# Reshaping a nanobody against a CopG family protein

The target is a ribbon-helix-helix protein of the CopG family, from Actinomycetota. The site is mostly helical, with a few loop residues, and has a hydrophobic patch bordered by charged side chains.

Target sequence: MAGSKQFSVRVATPVFAALERRAREAGESRTALVERYIDEGLRLDAHPRIWFREAGAARRPAILGTRLDVWQVIETIRQNNNSVVEAAEYLEVPLGHVEACVGYYVEYKDEIDEWTAREQEAAEQAETAWRRSHELFA

Starting nanobody: QVQLQESGGGLVQPGGSLRLSCAASGDISTLKALGWYRQSPGKQRELVATIFSDGLTFHVYSVKGRFTISRENAKNAWYLQMNSLKPEDTGVYYCHALDRDRGHSWGQGTQVTVSS

Computed backbone of the complex, before any changes:
């Protein structure tokens, strides 16, 4: 059974106002936003070469300073003989950044695998829709 | 929930070998990842090698060809064979396991010192 722990903090008034504004803009409750900030902050401390980018309604981990998602890097490693060197050459990114993605994957494997599955499903749906569109006008 | 105990660390000369062992208190066959990390003084713990549940095996480039991770499910153990050791490999080595839902387990650490 997963546990949770409740605690309280005091923040400066301007910080609280900024938090309220961000929650409204993001369409999240203040509690959800605080939980995400804590979680992401701790992840960034442990994985400083990763960042969280917004892609539509979702946030996804990627190599810092790029739009190359962690799930894409892991799949590229698999497709390149499980070699981080070959994957780094293929992606044209520094070897250390590819290794950082593996370090992140060790801790968040299920989340990244879920991203991979979701993206594979989306690609299949797009191909099906394109084929149907092509058949309608063929 | 899984308790981990490292063994096999020590002092070796450059070019020498060590075999680290991690013994787990329970069944390791269902764990999502089994790994080894190391930490030099004043630095963050860094990944050295890991075996994922789907068969992916990874070694960081700095140890590729010199270190080999392996597992023995029947003994609830995994290993790090470290060959051709260098002074830069000096540090505290921790075994690591990832259980379901991001449950992390760490050993207490074993010191590896490679004197130059």
């Amino acid at each position: 059974m997963a546990g949770s722990k409740q605690f309280s903090v005091r923040v400066a008034t301007p910080v609280f106002a900024a938090l309220e504004r961000r929650a409204r803009e993001a369409g999240e409750s203040r509690t959800a936003l605080v939980e995400r900030y804590i979680d992401e902050g701790l992840r960034l401390d442990a994985h400083p070469r990763i960042w969280f980018r917004e892609a539509g309604a979702a946030r996804r981990p990627a190599i810092l300073g790029t739009r190359l998602d962690v799930w894409q890097v892991i799949e590229t490693i698999r497709q390149n003989n499980n070699s981080v060197v070959e994957a780094a050459e293929y992606l044209e990114v520094p070897l250390g950044h590819v290794e950082a993605c593996v370090g992140y994957y060790v801790e968040y494997k299920d989340e990244i695998d879920e991203w991979t599955a979701r993206e594979q499903e989306a690609a299949e749906q797009a191909e099906t829709a394109w084929r149907r569109s092509h058949e309608l006008f063929a | 929930q899984v308790q981990l105990q490292e063994s096999g660390g020590g002092l070796v000369q450059p070019g020498g070998s060590l075999r680290l062992s991690c013994a787990a208190s329970g069944d390791i066959s269902t764990l999502k990842a089994l790994g080894w990390y190391r930490q030099s003084p004043g630095k963050q713990r860094e990944l050295v090698a890991t075996i994922f549940s789907d068969g992916l095996t990874f070694h960081v480039y700095s140890v590729k060809g010199r270190f080999t991770i392996s597992r023995e499910n029947a003994k609830n153990a995994w290993y790090l064979q470290m060959n051709s050791l260098k002074p830069e490999d000096t540090g505290v080595y921790y075994c690591h396991a990832l259980d379901r839902d991001r449950g992390h387990s760490w050993g207490q650490g074993t010191q590896v010192t490679v004197s130059s």

All structures and outcomes here were computed rather than measured, so real binding may differ. Residues are numbered sequentially along each chain, not by an antibody scheme. Each mutant was built from, and compared with, the running best, initially the starting nanobody.

## CDR2 and the hydrophobic patch

The F52D/S53D mutant was predicted to impair binding. The binder's Phe52, in CDR2, had rested against target Val102, Tyr105, Val106 and Lys109, while its neighbour Ser53 only grazed that lysine. The mutant could not be placed reliably on the target. Losing the ring and bringing charge to a largely nonpolar surface probably outweighed any attraction to the lysine.

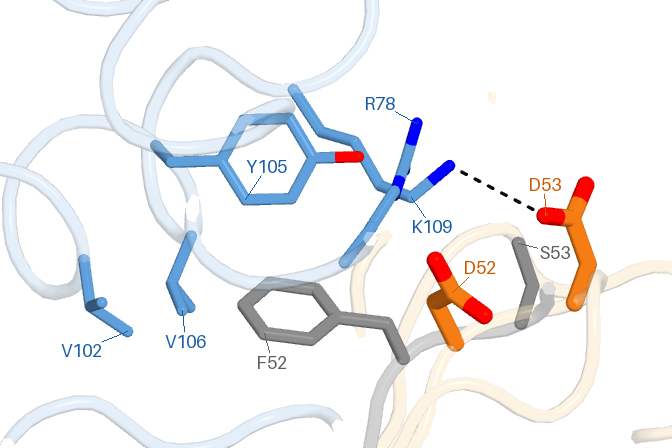
F52D/S53D, with old side chains in gray, new ones in orange, and target residues including Val102, Tyr105, Val106 and Lys109 in blue. In every panel, a dashed line is a polar contact in that particular model; the text counts only contacts that most of the models share.

F52A/L56F also came out behind in the prediction. Alanine removed the same ring, while phenylalanine enlarged the binder's Leu56, which had touched target Asn82. No dependable complex emerged, and the two swaps' effects could not be separated.

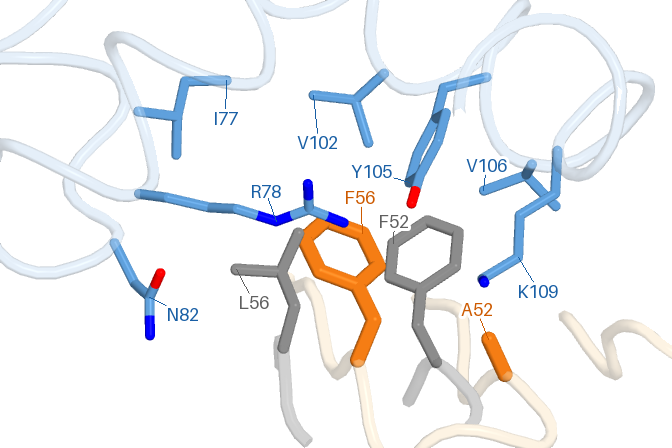
F52A/L56F beside target Arg78, Asn82, Tyr105 and Val106.

With D54Q/L98H/H104Q, predicted binding was impaired. The binder's Asp54 had formed a salt bridge with target Arg78, which neutral glutamine cannot reproduce. In CDR3, Leu98 had skimmed target Val106 and Lys109, and His104 had leaned on target Glu107. The mutant's placement was uncertain, leaving the lost charge as just one plausible cause.

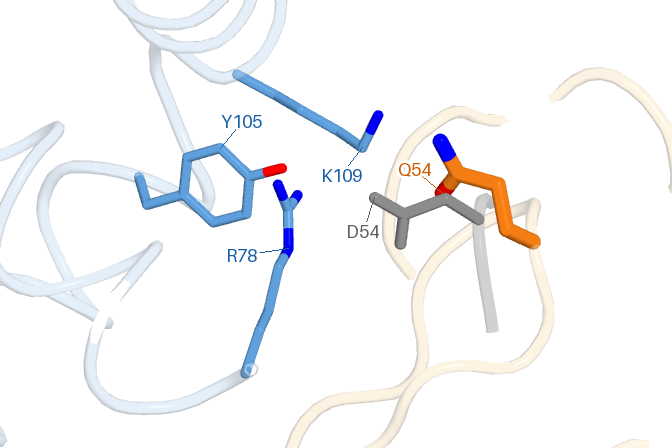
D54Q near target Arg78, Tyr105 and Lys109.

The prediction put F52W/S53L/D54M behind the running best. All three swaps added hydrophobic bulk to CDR2, yet no clear binding arrangement resulted. Tryptophan may have fitted poorly where Phe52 had sat, and methionine gave up the salt bridge to target Arg78.

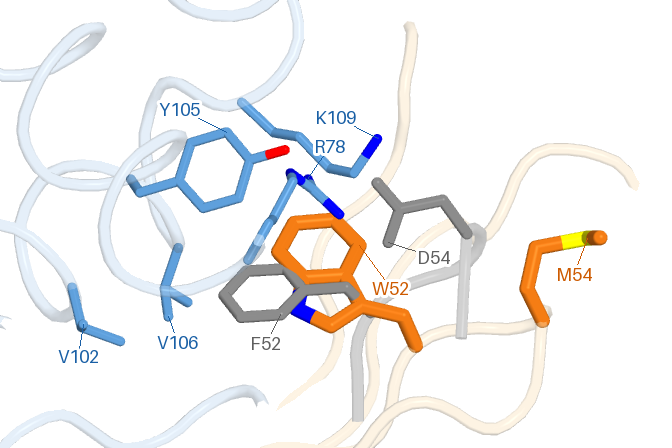
F52W/D54M laid onto the earlier design's pose, near target Arg78, Tyr105, Val106 and Lys109.

F52Y/F58W/H104Q was predicted to impair binding. The binder's Phe58 had lain against target Val84, Glu99 and Val102, so this mutant enlarged both CDR2 rings on the patch while changing the CDR3 contact with target Glu107. Crowding was possible, but the complex was too uncertain to show it.

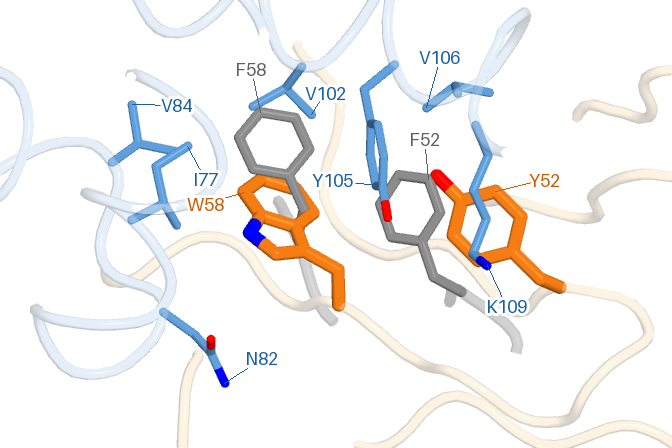
F52Y/F58W with target Val84, Val102, Tyr105 and Val106.

## CDR1 and its neighbouring loops

A33L/L56I/D101T came out behind in the prediction. Neither Ala33 in CDR1 nor Asp101 in CDR3 had touched the target consistently, and isoleucine mainly changed the branching of the side chain facing target Asn82. The mutant found no reliable position, and the old contacts did not explain why.

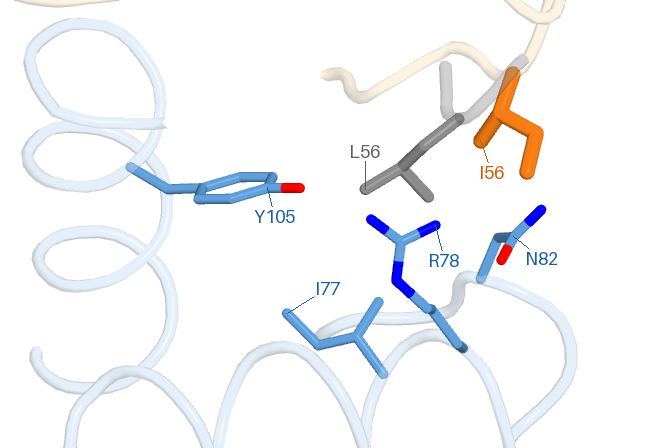
L56I laid onto the earlier design's pose, near target Ile77, Arg78, Asn82 and Tyr105.

For A33W/D54K/T57S, the prediction was again impaired binding. The binder's Thr57 had only brushed target Asn82, but the other swaps were drastic: a very large ring entered CDR1, and a positive charge replaced the partner of target Arg78. Bulk or repulsion could have contributed, although the new contacts were unresolved.

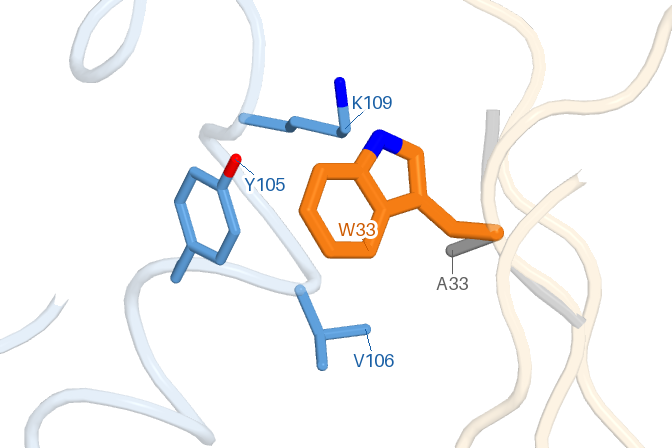
A33W laid onto the earlier design's pose, near target Tyr105, Val106 and Lys109.

A33V/F58I/G103R came out far ahead in the prediction and became the running best. The binder's Val33 now reached target Val106, while its Ile58 met target Ile77 and Val102, giving up the old ring's contacts with Val84 and Glu99. Arg103 in CDR3, like the glycine before it, made no lasting contact. Elsewhere, binder Asp54 gained a salt bridge to target Lys109, and binder Leu98 settled against target Glu107. Compact, branched side chains plausibly suited the aliphatic patch, though no swap was tested alone.

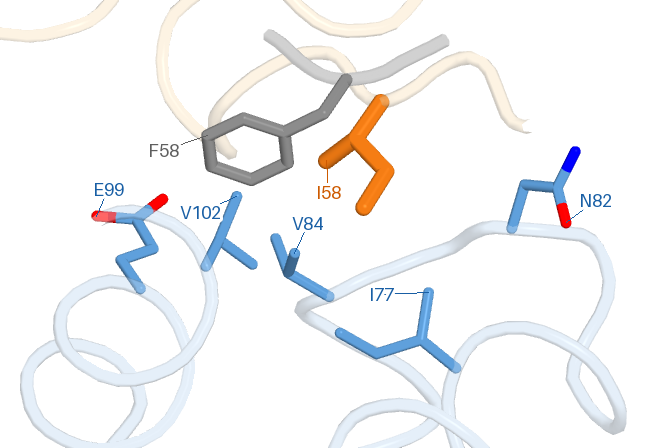
F58I among target Ile77, Val84, Glu99 and Val102.

## Around the target's Asn82 loop

F52Y/L56F was predicted to improve binding, and both swaps were carried forward. The binder's Leu56 had by then touched target Arg78 and Asn82; the broader Phe56 kept these and reached Ile74 and Tyr105 too. Binder Tyr52 stayed against target Tyr105 and Lys109 but lost Val106.

The backbone of binder His59 also gained hydrogen bonds to that of target Asn82 and Val84. These gains apparently outweighed some costs: binder Asp54 lost its bridge to target Arg78, framework Tyr61 let go of target Leu95 and Glu99, and framework Glu46 approached the like-charged Glu99. Both swaps had appeared in losing mutants, a reminder that a combination's outcome need not hold for each part.

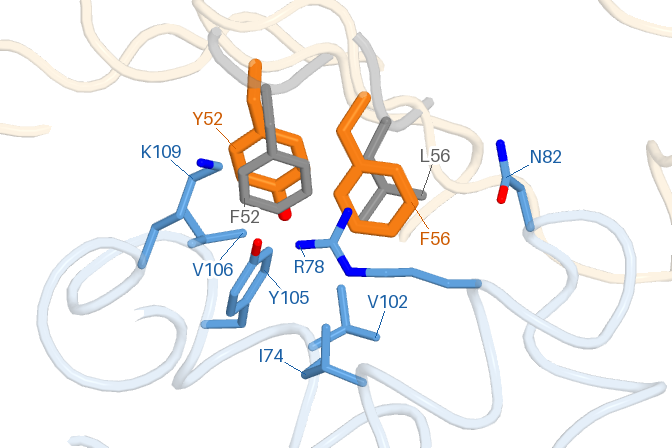
F52Y/L56F with target Ile74, Arg78, Asn82, Tyr105 and Lys109.

I58Y/R102V fell far behind in the prediction. The binder's Ile58 had nestled against target Ile77, Val102 and Tyr105, and Arg102 in CDR3 had stretched along target Glu107 and Tyr108. The mutant could not be positioned with confidence. Tyrosine may have been too large for the first spot, or valine too short for the second.

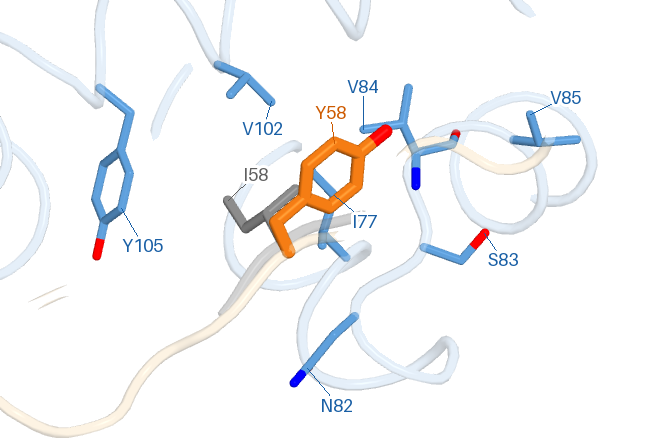
I58Y laid onto the earlier design's pose, near target Ile77, Val84, Val102 and Tyr105.

F56L/D101V/R102L was predicted to impair binding severely. It removed the binder ring that spanned target Ile74 and Tyr105, along with the arginine beside target Glu107 and Tyr108. Binder Asp101 had made only glancing contact with target Met1. With no trustworthy complex to inspect, either of the first two losses was a reasonable suspect.

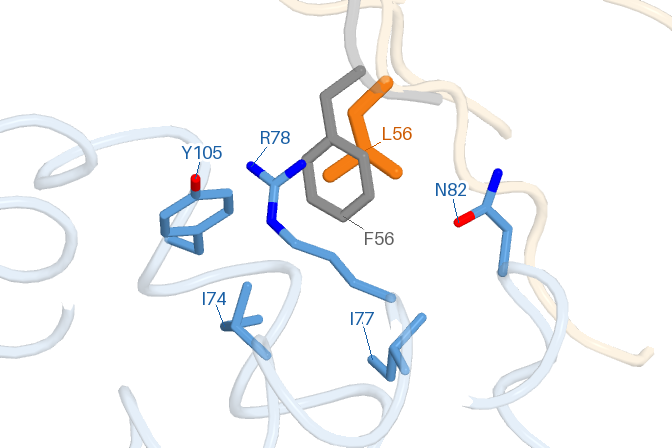
F56L beside target Ile74, Arg78, Asn82 and Tyr105.

The prediction also placed F56G/T57Y far behind. The binder's Gly56 kept none of the ring's contacts. Its Tyr57 lay against target Asn82 and hydrogen-bonded to it, where threonine had made a backbone hydrogen bond, and binder Arg102 drew near the like-charged target Arg43. An aromatic next door apparently could not replace the ring at 56, and glycine may also have loosened the loop.

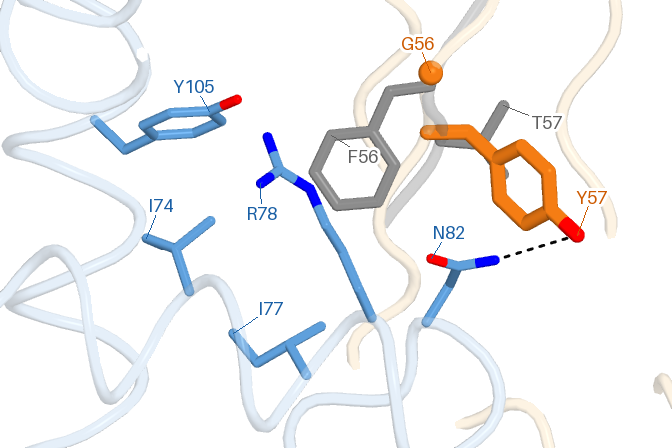
F56G/T57Y near target Ile74, Arg78, Asn82 and Tyr105.

## CDR2, CDR3 and the charged rim

Y52F/S53D/T57I came out ahead in the prediction and took over as the running best. The binder's restored Phe52 regained target Val106, possibly because a ring without a hydroxyl better suited that nonpolar neighbour. Its Ile57 kept the backbone hydrogen bond to target Asn82, and its Asp53 had no steady partner. Binder Arg102 approached target Arg43 here too, so that proximity did not rule out a gain.

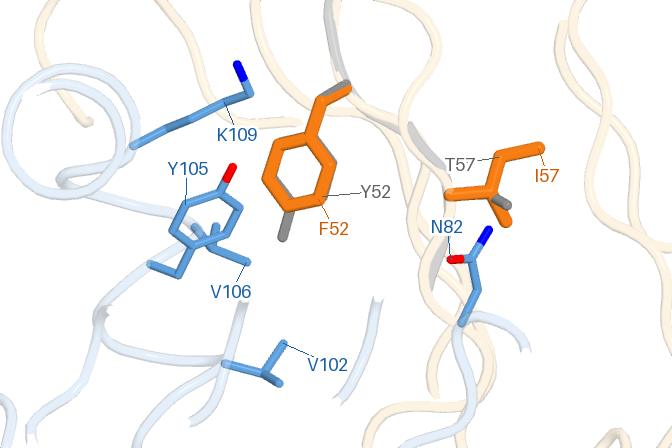
Y52F/T57I with target Asn82, Tyr105, Val106 and Lys109.

With L31I/F56L/R103G, predicted binding was greatly impaired. Binder positions 31 and 103 had no consistent target contact before or after, but Leu56 retained only target Asn82. The nanobody shifted: its Thr50 met target Val106, while its Val33 and Asp53 engaged target Lys109. Binder Asp54 lost its bridge to that lysine and moved away from target Asp113. The new contacts seemingly did not make up for the missing ring.

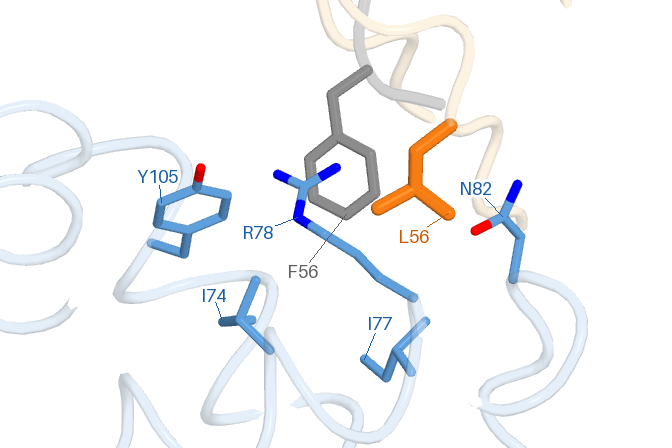
F56L among target Ile74, Ile77, Arg78, Asn82 and Tyr105.

F56L/R103E/H104R came out far behind in the prediction. The binder's Leu56 held target Arg78 and Asn82 but missed Ile74 and Tyr105. In CDR3, Glu103 found no steady partner, and Arg104 touched target Glu107 without histidine's hydrogen bond. The pose shifted, pairing binder Asp53 with target Lys109 and moving binder Asp54 to target Arg78. These salt bridges apparently could not offset the losses.

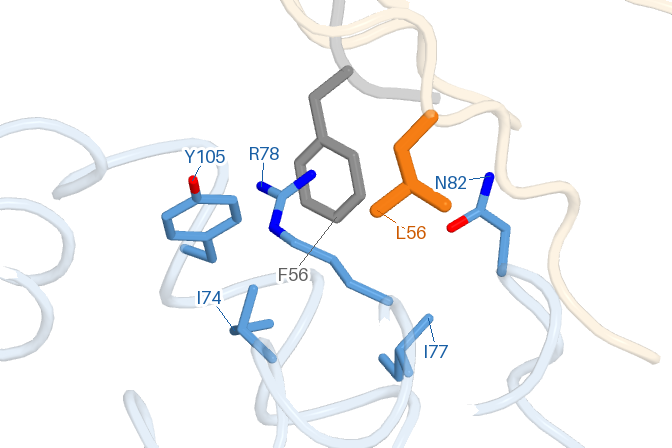
F56L facing target Ile74, Arg78, Asn82 and Tyr105.

## The whole interface

The overall best was the design reached with Y52F/S53D/T57I. It differed from the starting nanobody by A33V/S53D/L56F/T57I/F58I/G103R and came out far ahead of it, with a confidently predicted interface.

Final sequence: QVQLQESGGGLVQPGGSLRLSCAASGDISTLKVLGWYRQSPGKQRELVATIFDDGFIIHVYSVKGRFTISRENAKNAWYLQMNSLKPEDTGVYYCHALDRDRRHSWGQGTQVTVSS

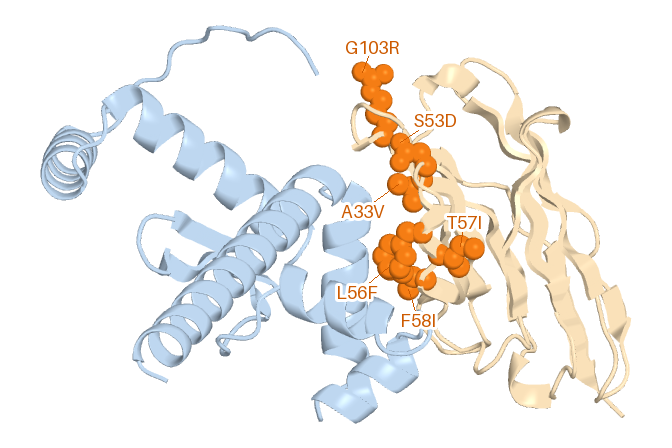
The final complex, with the target in pale blue, the binder in pale orange and side chains that differ from the start as orange spheres.

Every mutant combined swaps, so preferences at single positions remain inferences. The predictions favored a hydrophobic centre built mainly from CDR2. Binder Phe56, spanning target Ile74, Arg78, Asn82 and Tyr105, had the strongest support, since every mutant that removed it fell far behind. They also favored phenylalanine at binder position 52 over target Tyr105, Val106 and Lys109, with tyrosine tolerated. Compact aliphatic residues completed the centre: binder Val33 against target Val106, and binder Ile58 against target Ile77 and Val102.

At the edges, the favored design kept backbone hydrogen bonds from binder positions 57 and 59 around target Asn82, and an acidic Asp54 paired with target Lys109. Its CDR3 held Leu98, Arg102 and His104 around target Glu107, the last two supplying hydrogen bonds.

The predictions disfavored mutants that removed the ring at binder position 52 or 56, put tryptophan at 52, placed bulkier residues at 33 or 58, or replaced Asp54, Arg102 or His104. New salt bridges at the rim did not rescue designs that had lost Phe56.